User: Which surface of the target, the LexA DNA-binding domain from Caldicellulosiruptor, does this antibody Fv cover?
Target: MLSERQMHILSFIKSFHEDKKYGPTIKEIADGTGYSTTTVRNELISLEKRGFITRERGKYRTIVIN
Starting Fv: VH: EVQLQQSGAELVKPGASVKLSCKASGYTFTNGRMHWVKQRPGRGLEWIGRILINLDYIKYNLKFKSKATLTVDKPSSTAYMQLSSLTSEDSAVYYCARGSYELPQSMDYWGQGTTLTVSS VL: QAVVTQESALTTSPGETVTLTCRSSTGAVTTRNYANWVQEKPRHLFTGLIGGTNNRIPGVPARFSGSLIGNKAALTITGAQTEDEAIYFCALFINFQYVFGGGTKLTVL

Computed backbone of the complex, before any changes:
């Protein structure tokens, strides 16, 4: 089950993609959700491990909801 | 027991639209995702798209983006696919398939399929 | 346009081990392609077997396993049974959408 924090982060990523047509950075997610960058980073690791998102290592703006 | 019950066979004329349904039971509908798949005889399977139900977030196979529209009705645990501007190429069996919360990149349970026949 | 290729047909016998493969035209198959294996039995009976390369779906017999072998996704049936006679499709996540292979007809005789 997705936590409220994880749902919030996914919802932000969705809205960002719909607006910008590319993936948000960790800082943009943190700024948009109000969570710390450390919190966002840890939740993205969990979401990626579970297959909810894809991203390319070492490349900016590659986060996509699967 | 997880079940996906699809609507009955459709016989329609070219140019019409049709809305196919997929009613889910035996799990929390909003925690998963729903895929739609097309099967034509001798042509295998084509992935049409999926909806991530909690987020109401849809991705389409680009081939189907102007053909298919995916929606859900959360209170009835029902997913829908509308197919527009029907042609004979749309004659197929259409399936819904669940992506579970625990294995989100799976298609674990499948509906029984809905046969769509488009004829003049 | 990505193409996913499977053997068109394979024949095995009860008790034998058989491996089905799934190749992508875009390159080596990795865990990021989230390979899925789905079984089709007569009268459009579809059942998911494997998701995310190697995750057996709950209720699927232990003789079914998923893996990566070389540059391909693979489904291995260890100790095939007569009821395993079916068509097996793989699906690979490529460019943020799923692409199905053409299916492998497995005959068990």
């Amino acid at each position: 089950m997705l936590s409220e924090r994880q749902m919030h982060i996914l919802s932000f990523i969705k809205s960002f993609h719909e607006d910008k047509k590319y993936g948000p950075t960790i800082k943009e997610i943190a700024d948009g959700t109000g969570y710390s960058t450390t919190t966002v980073r840890n939740e993205l690791i969990s979401l990626e491990k579970r297959g909810f998102i894809t991203r390319e290592r070492g490349k900016y703006r590659t986060i996509v909801i699967n | 027991e997880v079940q996906l019950q699809q609507s009955g066979a459709e016989l329609v004329k070219p140019g019409a639209s049709v809305k196919l349904s997929c009613k889910a039971s035996g799990y929390t509908f909003t925690n998963g995702r729903m895929h739609w798949v097309k099967q034509r005889p001798g042509r295998g399977l084509e992935w049409i798209g999926r909806i991530l139900i909690n987020l109401d977030y849809i991705k389409y196979n680009l081939k189907f983006k102007s053909k298919a529209t995916l929606t859900v009705d959360k209170p009835s645990s029902t997913a829908y696919m509308q197919l527009s501007s029907l042609t004979s190429e749309d004659s197929a069996v259409y399936y819904c398939a669940r992506g579970s919360y625990e294995l989100p990149q799976s298609m674990d349970y499948w509906g029984q399929g809905t046969t769509l026949t488009v004829s003049s | 346009q990505a193409v996913v290729t499977q053997e068109s047909a394979l024949t095995t016998s009860p008790g034998e081990t058989v491996t089905l493969t799934c190749r992508s035209s875009t390159g080596a198959v990795t865990t990021r392609n989230y390979a899925n294996w789905v079984q089709e039995k007569p009268r459009h009976l579809f059942t998911g077997l494997i998701g995310g390369t190697n995750n057996r779906i709950p209720g699927v017999p232990a003789r079914f396993s998923g893996s990566l072998i070389g540059n391909k996704a693979a489904l291995t049936i260890t100790g095939a049974q007569t009821e395993d006679e079916a068509i097996y499709f793989c699906a690979l996540f490529i460019n943020f959408q799923y692409v199905f292979g053409g299916g492998t007809k497995l005959t068990v005789l």

Expert: It covers a helical face bearing Met7, Leu10, Ser11 and Lys14, plus loops running from Gly51 to the terminal Asn66. Binder residues carry H: or L: for heavy or light chain, numbered sequentially along each; target residues have no prefix. All structures and binding changes here are computed, with no measurement confirming them.

User: What happens in the first round, with H:K59D and L:Y34K?

Expert: The predicted effect is negative. H:Lys59 hydrogen-bonds to the Ile65 backbone and L:Tyr34 rests against Gly51. The variant has no reliable placement, so neither substitution can be singled out, and the start remains the incumbent.

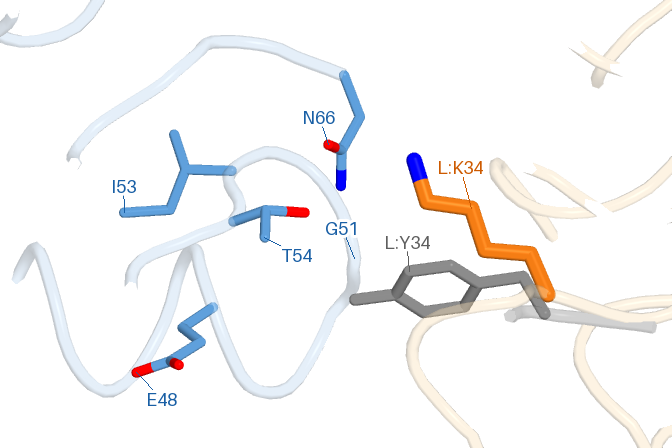
L:Y34K, overlaid on the earlier pose near Gly51 and Asn66, with the old side chain gray, the new orange and target residues blue. Dashes in these pictures mark polar contacts in a single prediction; the description keeps to bonds found in a majority of the models.

User: And H:R33Q, in CDR-H1?

Expert: Its predicted effect is positive, making this the incumbent. The arginine's hydrogen bond to the Asn66 backbone gives way to a glutamine grazing Phe52, while L:Phe96 gains contact with Asn66. A smaller, neutral residue may let its neighbours settle.

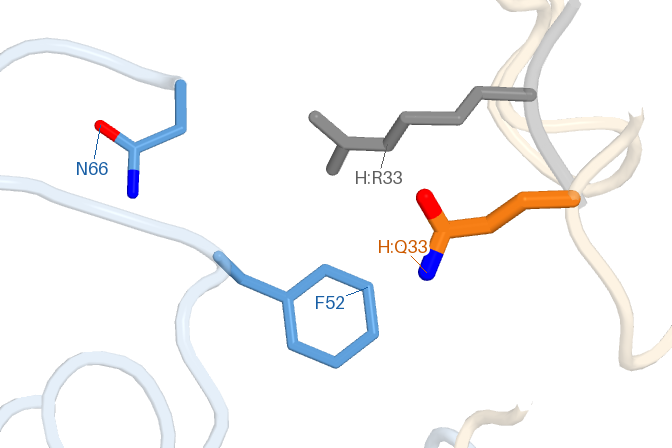
H:R33Q with Phe52 and Asn66.

User: What about H:L52W, H:Q105W, L:Y34F and L:Y98W?

Expert: The predicted effect is neutral, so the incumbent stays. H:Trp52 extends from Phe52 to Leu10 and Ile65, and H:Trp105 adds Phe52 while keeping the hydrogen bond to Gly51. L:Phe34 still meets Gly51, and L:98 still lacks lasting contact. The extra packing brings no evident net benefit.

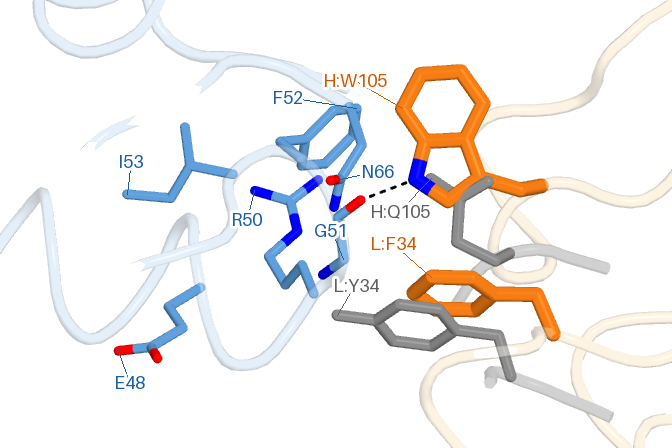
H:Q105W and L:Y34F near Gly51, Phe52 and Asn66.

User: How do H:Q33E, H:N54L, H:L55F and H:Y57D fare?

Expert: They have a negative predicted effect. H:Glu33 loses Phe52, and H:Leu54 still lies against Met7. H:Phe55 keeps the helix packing but lacks leucine's backbone hydrogen bond to Lys14. H:Asp57 forms a salt bridge with Lys14 but gives up Ile65, so charge pairing may not repay the lost contacts.

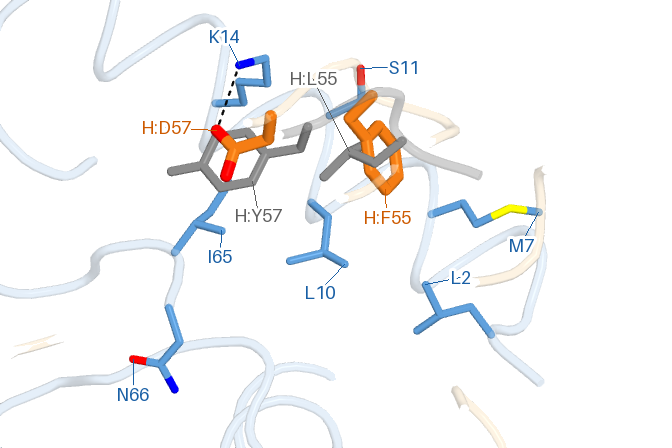
H:L55F and H:Y57D near Met7, Lys14 and Ile65.

User: Suppose CDR-H2 takes H:R50T, H:L55D, H:D56I and H:Y57F.

Expert: The prediction is strongly negative, without a dependable pose. In the incumbent, H:Arg50 bonds to the Asn66 backbone, H:Asp56 skims Lys14, and H:Tyr57 spans Lys14 and Ile65. Putting a charge where H:Leu55 covers Met7 and Leu10 is one plausible cost.

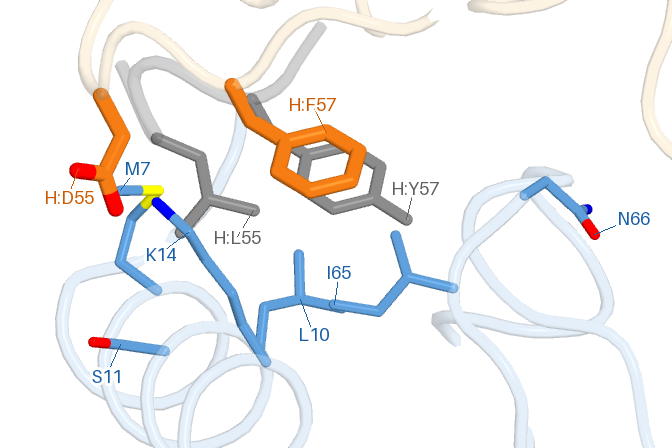
H:L55D and H:Y57F, overlaid on the earlier pose near Met7, Leu10, Lys14 and Ile65.

User: What of H:P104Y, H:Q105W, L:T30A and L:F93Y?

Expert: Here the predicted effect is negative. H:Tyr104 spreads from Arg50 onto Gly51 and Phe52, and L:Tyr93 adds a hydrogen bond to Asn66. However, H:Trp105 lacks glutamine's bond to Gly51, and L:Phe96 leaves Asn66. L:30 makes no stable contact either way. The adjacent rings may crowd CDR-H3.

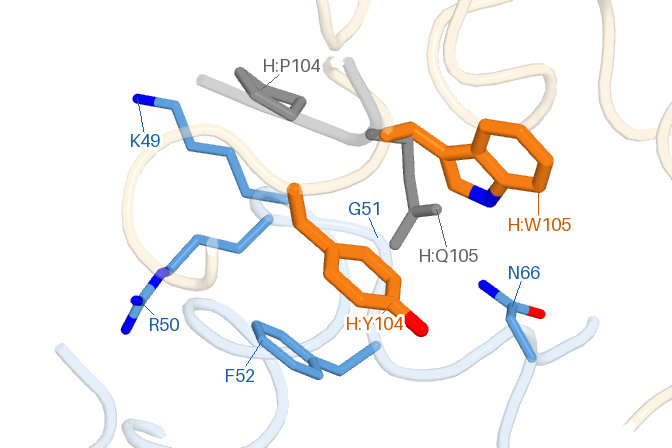
H:P104Y and H:Q105W beside Arg50, Gly51 and Phe52.

User: And H:L52D, H:L55R, L:R32G and L:F93P?

Expert: A large negative effect is predicted, and the pose is uncertain. Charges replace leucines that face Phe52, Met7 and Leu10. Glycine cannot supply L:Arg32's salt bridge to Glu48 or its bond to the Arg55 backbone, and proline replaces the ring against Asn66. Any of these could contribute.

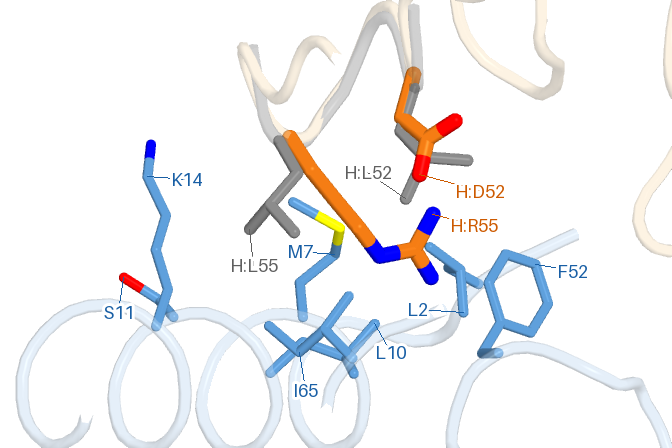
H:L55R and H:L52D, overlaid on the earlier pose near Met7, Leu10 and Phe52.

User: What does H:Y101D do in CDR-H3?

Expert: It has a positive predicted effect and becomes the incumbent. Aspartate keeps tyrosine's contacts with Met1 and Arg50 and adds hydrogen bonds to the Met1 and Leu2 backbone; H:Glu102 also bonds to Met1. A carboxylate probably suits the exposed backbone NH groups there.

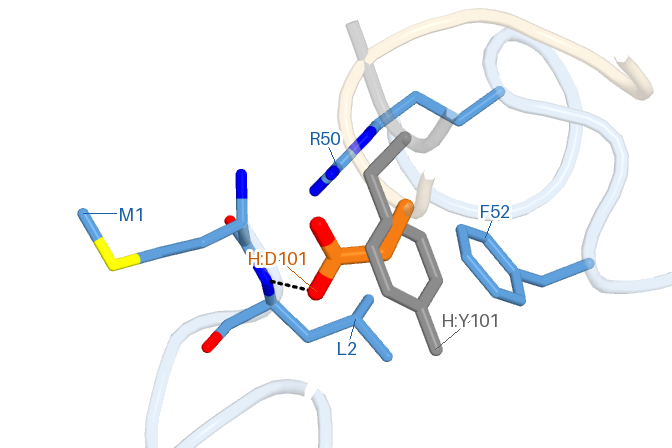
H:Y101D with Met1, Leu2, Arg50 and Phe52.

User: And L:F96Y, in CDR-L3?

Expert: The predicted effect is negative. Phenylalanine touches Thr54, Val64 and Asn66, whereas tyrosine keeps only Val64. The hydroxyl may displace the ring in this setting.

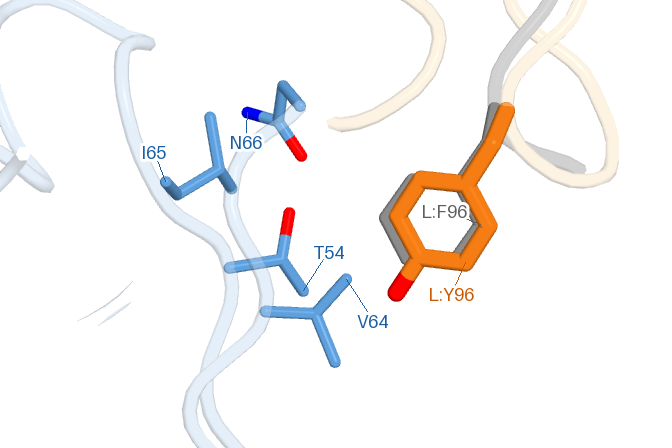
L:F96Y near Thr54, Val64 and Asn66.

User: How about H:L55K, H:Y57R, H:E102Y and L:F93Q?

Expert: Their predicted effect is strongly negative, with no trustworthy pose. They replace side chains contacting the helix, Ile65, Met1 and Asn66, respectively. The new positive charges would lie near Lys14, so repulsion is possible.

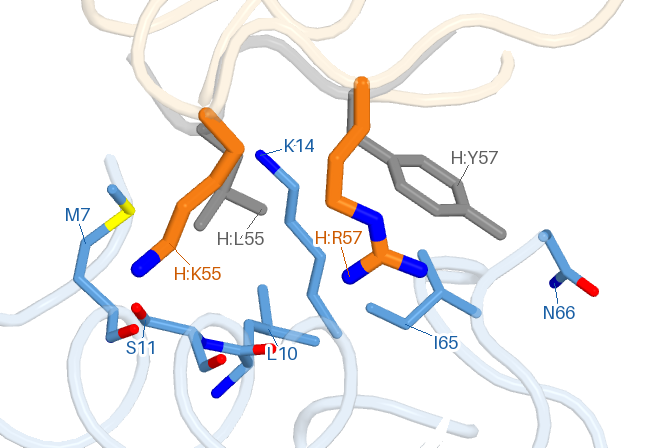
H:L55K and H:Y57R, overlaid on the earlier pose near Leu10, Lys14 and Ile65.

User: What comes of H:L52F with H:N54R?

Expert: The pair gives a positive predicted effect and is carried forward. H:Phe52 reaches beyond the target's Phe52 to Leu2 and Leu10. H:Arg54 keeps Met7, adding a salt bridge to Glu4 and a hydrogen bond to the Leu2 backbone. H:Leu55 also gains Ile65, and H:Pro104 gains Phe52. Fuller hydrophobic packing and charge pairing could both help.

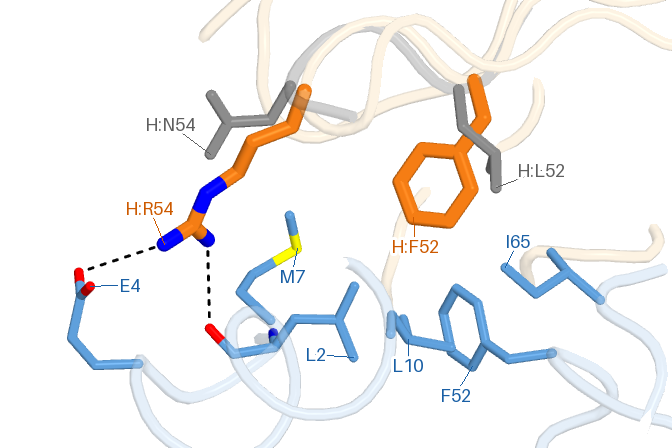
H:L52F and H:N54R with Leu2, Glu4, Leu10 and Phe52.

User: And H:D101K with L:F96D?

Expert: The predicted effect is negative and large, with no credible placement. H:Asp101 touches Leu2 and Arg50, where lysine might be repelled by the arginine or the amino terminus. Aspartate also removes L:Phe96's nonpolar cover from Thr54, Val64 and Asn66.

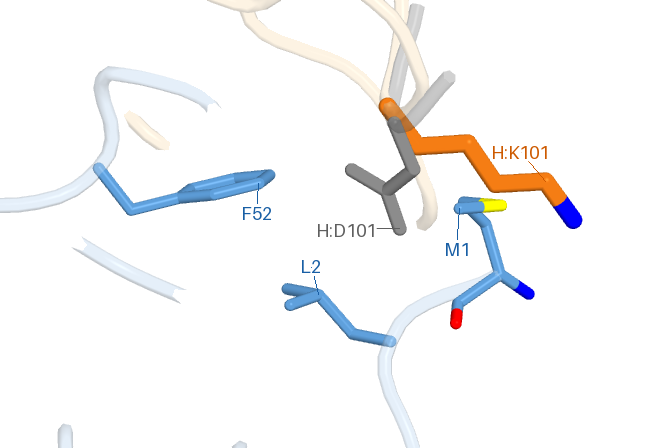
H:D101K near Met1, Leu2 and Phe52.

User: What about H:G99A, H:Q105T, L:F93Q and L:F96Y?

Expert: Together their predicted effect is positive, giving a new incumbent. H:99 still has no stable contact, H:Thr105 touches Gly51 without glutamine's hydrogen bond, L:Gln93 only brushes Asn66, and L:Tyr96 keeps just Val64.

Elsewhere, H:Phe52 gains Ile65, H:Asp101 gains Phe52 and H:Pro104 gains Gly51. H:Leu55 stops packing against Lys14, and hydrogen bonds from H:Tyr57 to Ile65 and H:Asp101 to Arg50 disappear. These contacts don't clearly explain the gain, and L:F96Y, unfavorable alone earlier, may be merely tolerated.

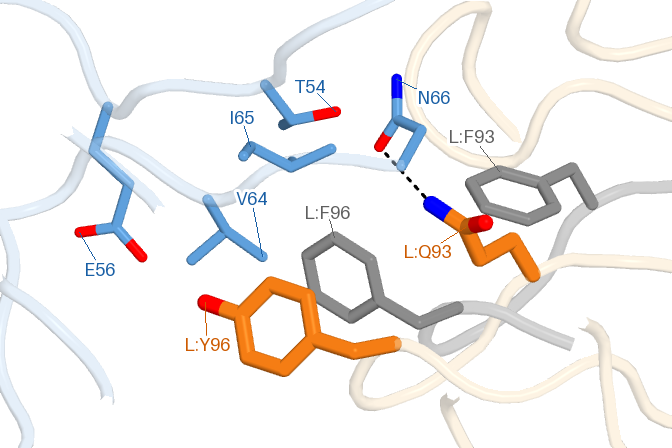
L:F96Y and L:F93Q near Thr54, Val64 and Asn66.

User: And H:L103S?

Expert: It is predicted to be about neutral and is not kept. Neither side chain steadily contacts the target. H:Glu102 gains a bond to Met1 and L:Arg32 a salt bridge to Glu48, without apparent benefit.

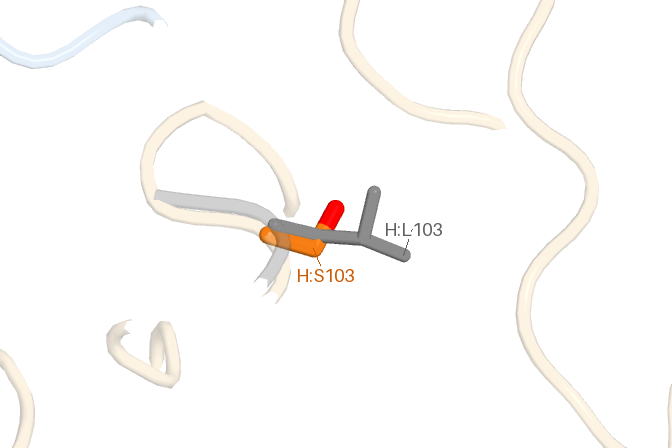
H:L103S, with no target residue close enough to draw.

User: What happens with H:R50I and L:Y96W?

Expert: The prediction is strongly negative, and no convincing pose emerges. Isoleucine cannot make H:Arg50's hydrogen bond to the Asn66 backbone, and tryptophan may be too bulky where tyrosine meets Val64.

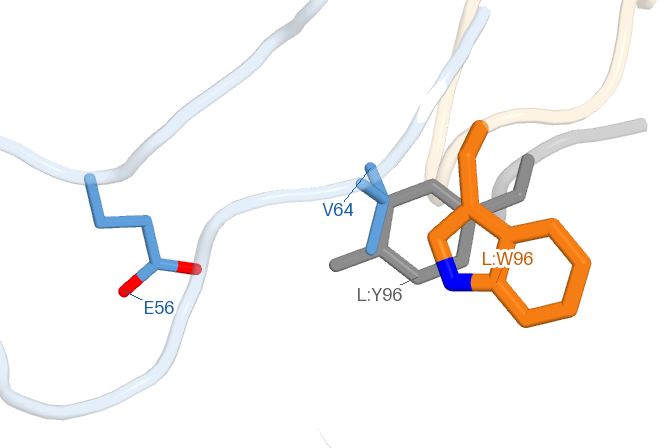
L:Y96W near Glu56 and Val64.

User: Which design comes out best overall?

Expert: The incumbent from round 13, carrying H:R33Q, H:L52F, H:N54R, H:G99A, H:Y101D, H:Q105T, L:F93Q and L:F96Y. It is predicted to be far better than the start, with a confidently modelled interface.
Its sequence: VH: EVQLQQSGAELVKPGASVKLSCKASGYTFTNGQMHWVKQRPGRGLEWIGRIFIRLDYIKYNLKFKSKATLTVDKPSSTAYMQLSSLTSEDSAVYYCARASDELPTSMDYWGQGTTLTVSS VL: QAVVTQESALTTSPGETVTLTCRSSTGAVTTRNYANWVQEKPRHLFTGLIGGTNNRIPGVPARFSGSLIGNKAALTITGAQTEDEAIYFCALQINYQYVFGGGTKLTVL

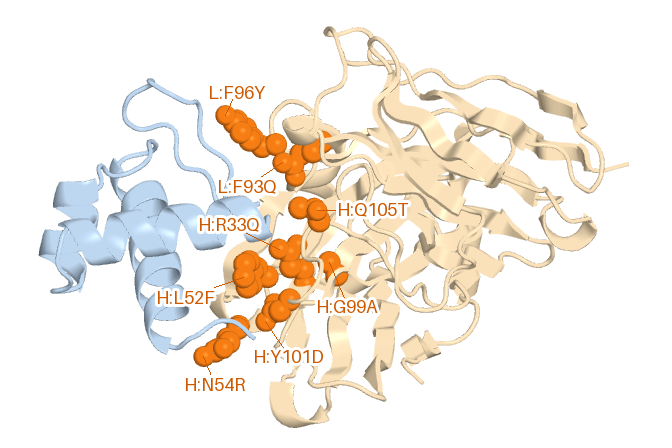
The whole final complex, target pale blue and binder pale orange, with side chains that differ from the start as orange spheres.

User: So what does this target want from a binder?

Expert: The predictions favor hydrophobic side chains over the patch formed by Leu2, Met7, Leu10, Phe52 and Ile65, supplied by H:Phe52 and H:Leu55, with H:Tyr57 across Lys14 and Ile65. Around it they favor polar partners for exposed backbone: H:Gln33 and H:Arg50 at Asn66, H:Arg54 at Leu2, H:Lys59 at Ile65 and L:Arg32 at Arg55. Compact H:Pro104 and H:Thr105 sit against Gly51, L:Tyr34 bonds to Thr54 and Asn66, and a ring at L:96 covers Val64.

The clearest individual preferences are glutamine over arginine at H:33 and aspartate over tyrosine at H:101, although that aspartate's early hydrogen bonds do not persist. The predictions disfavor charges at H:52, H:55 and H:57, replacing H:Arg50, and paired bulky rings at H:104 and H:105, though each warning rests on combined substitutions.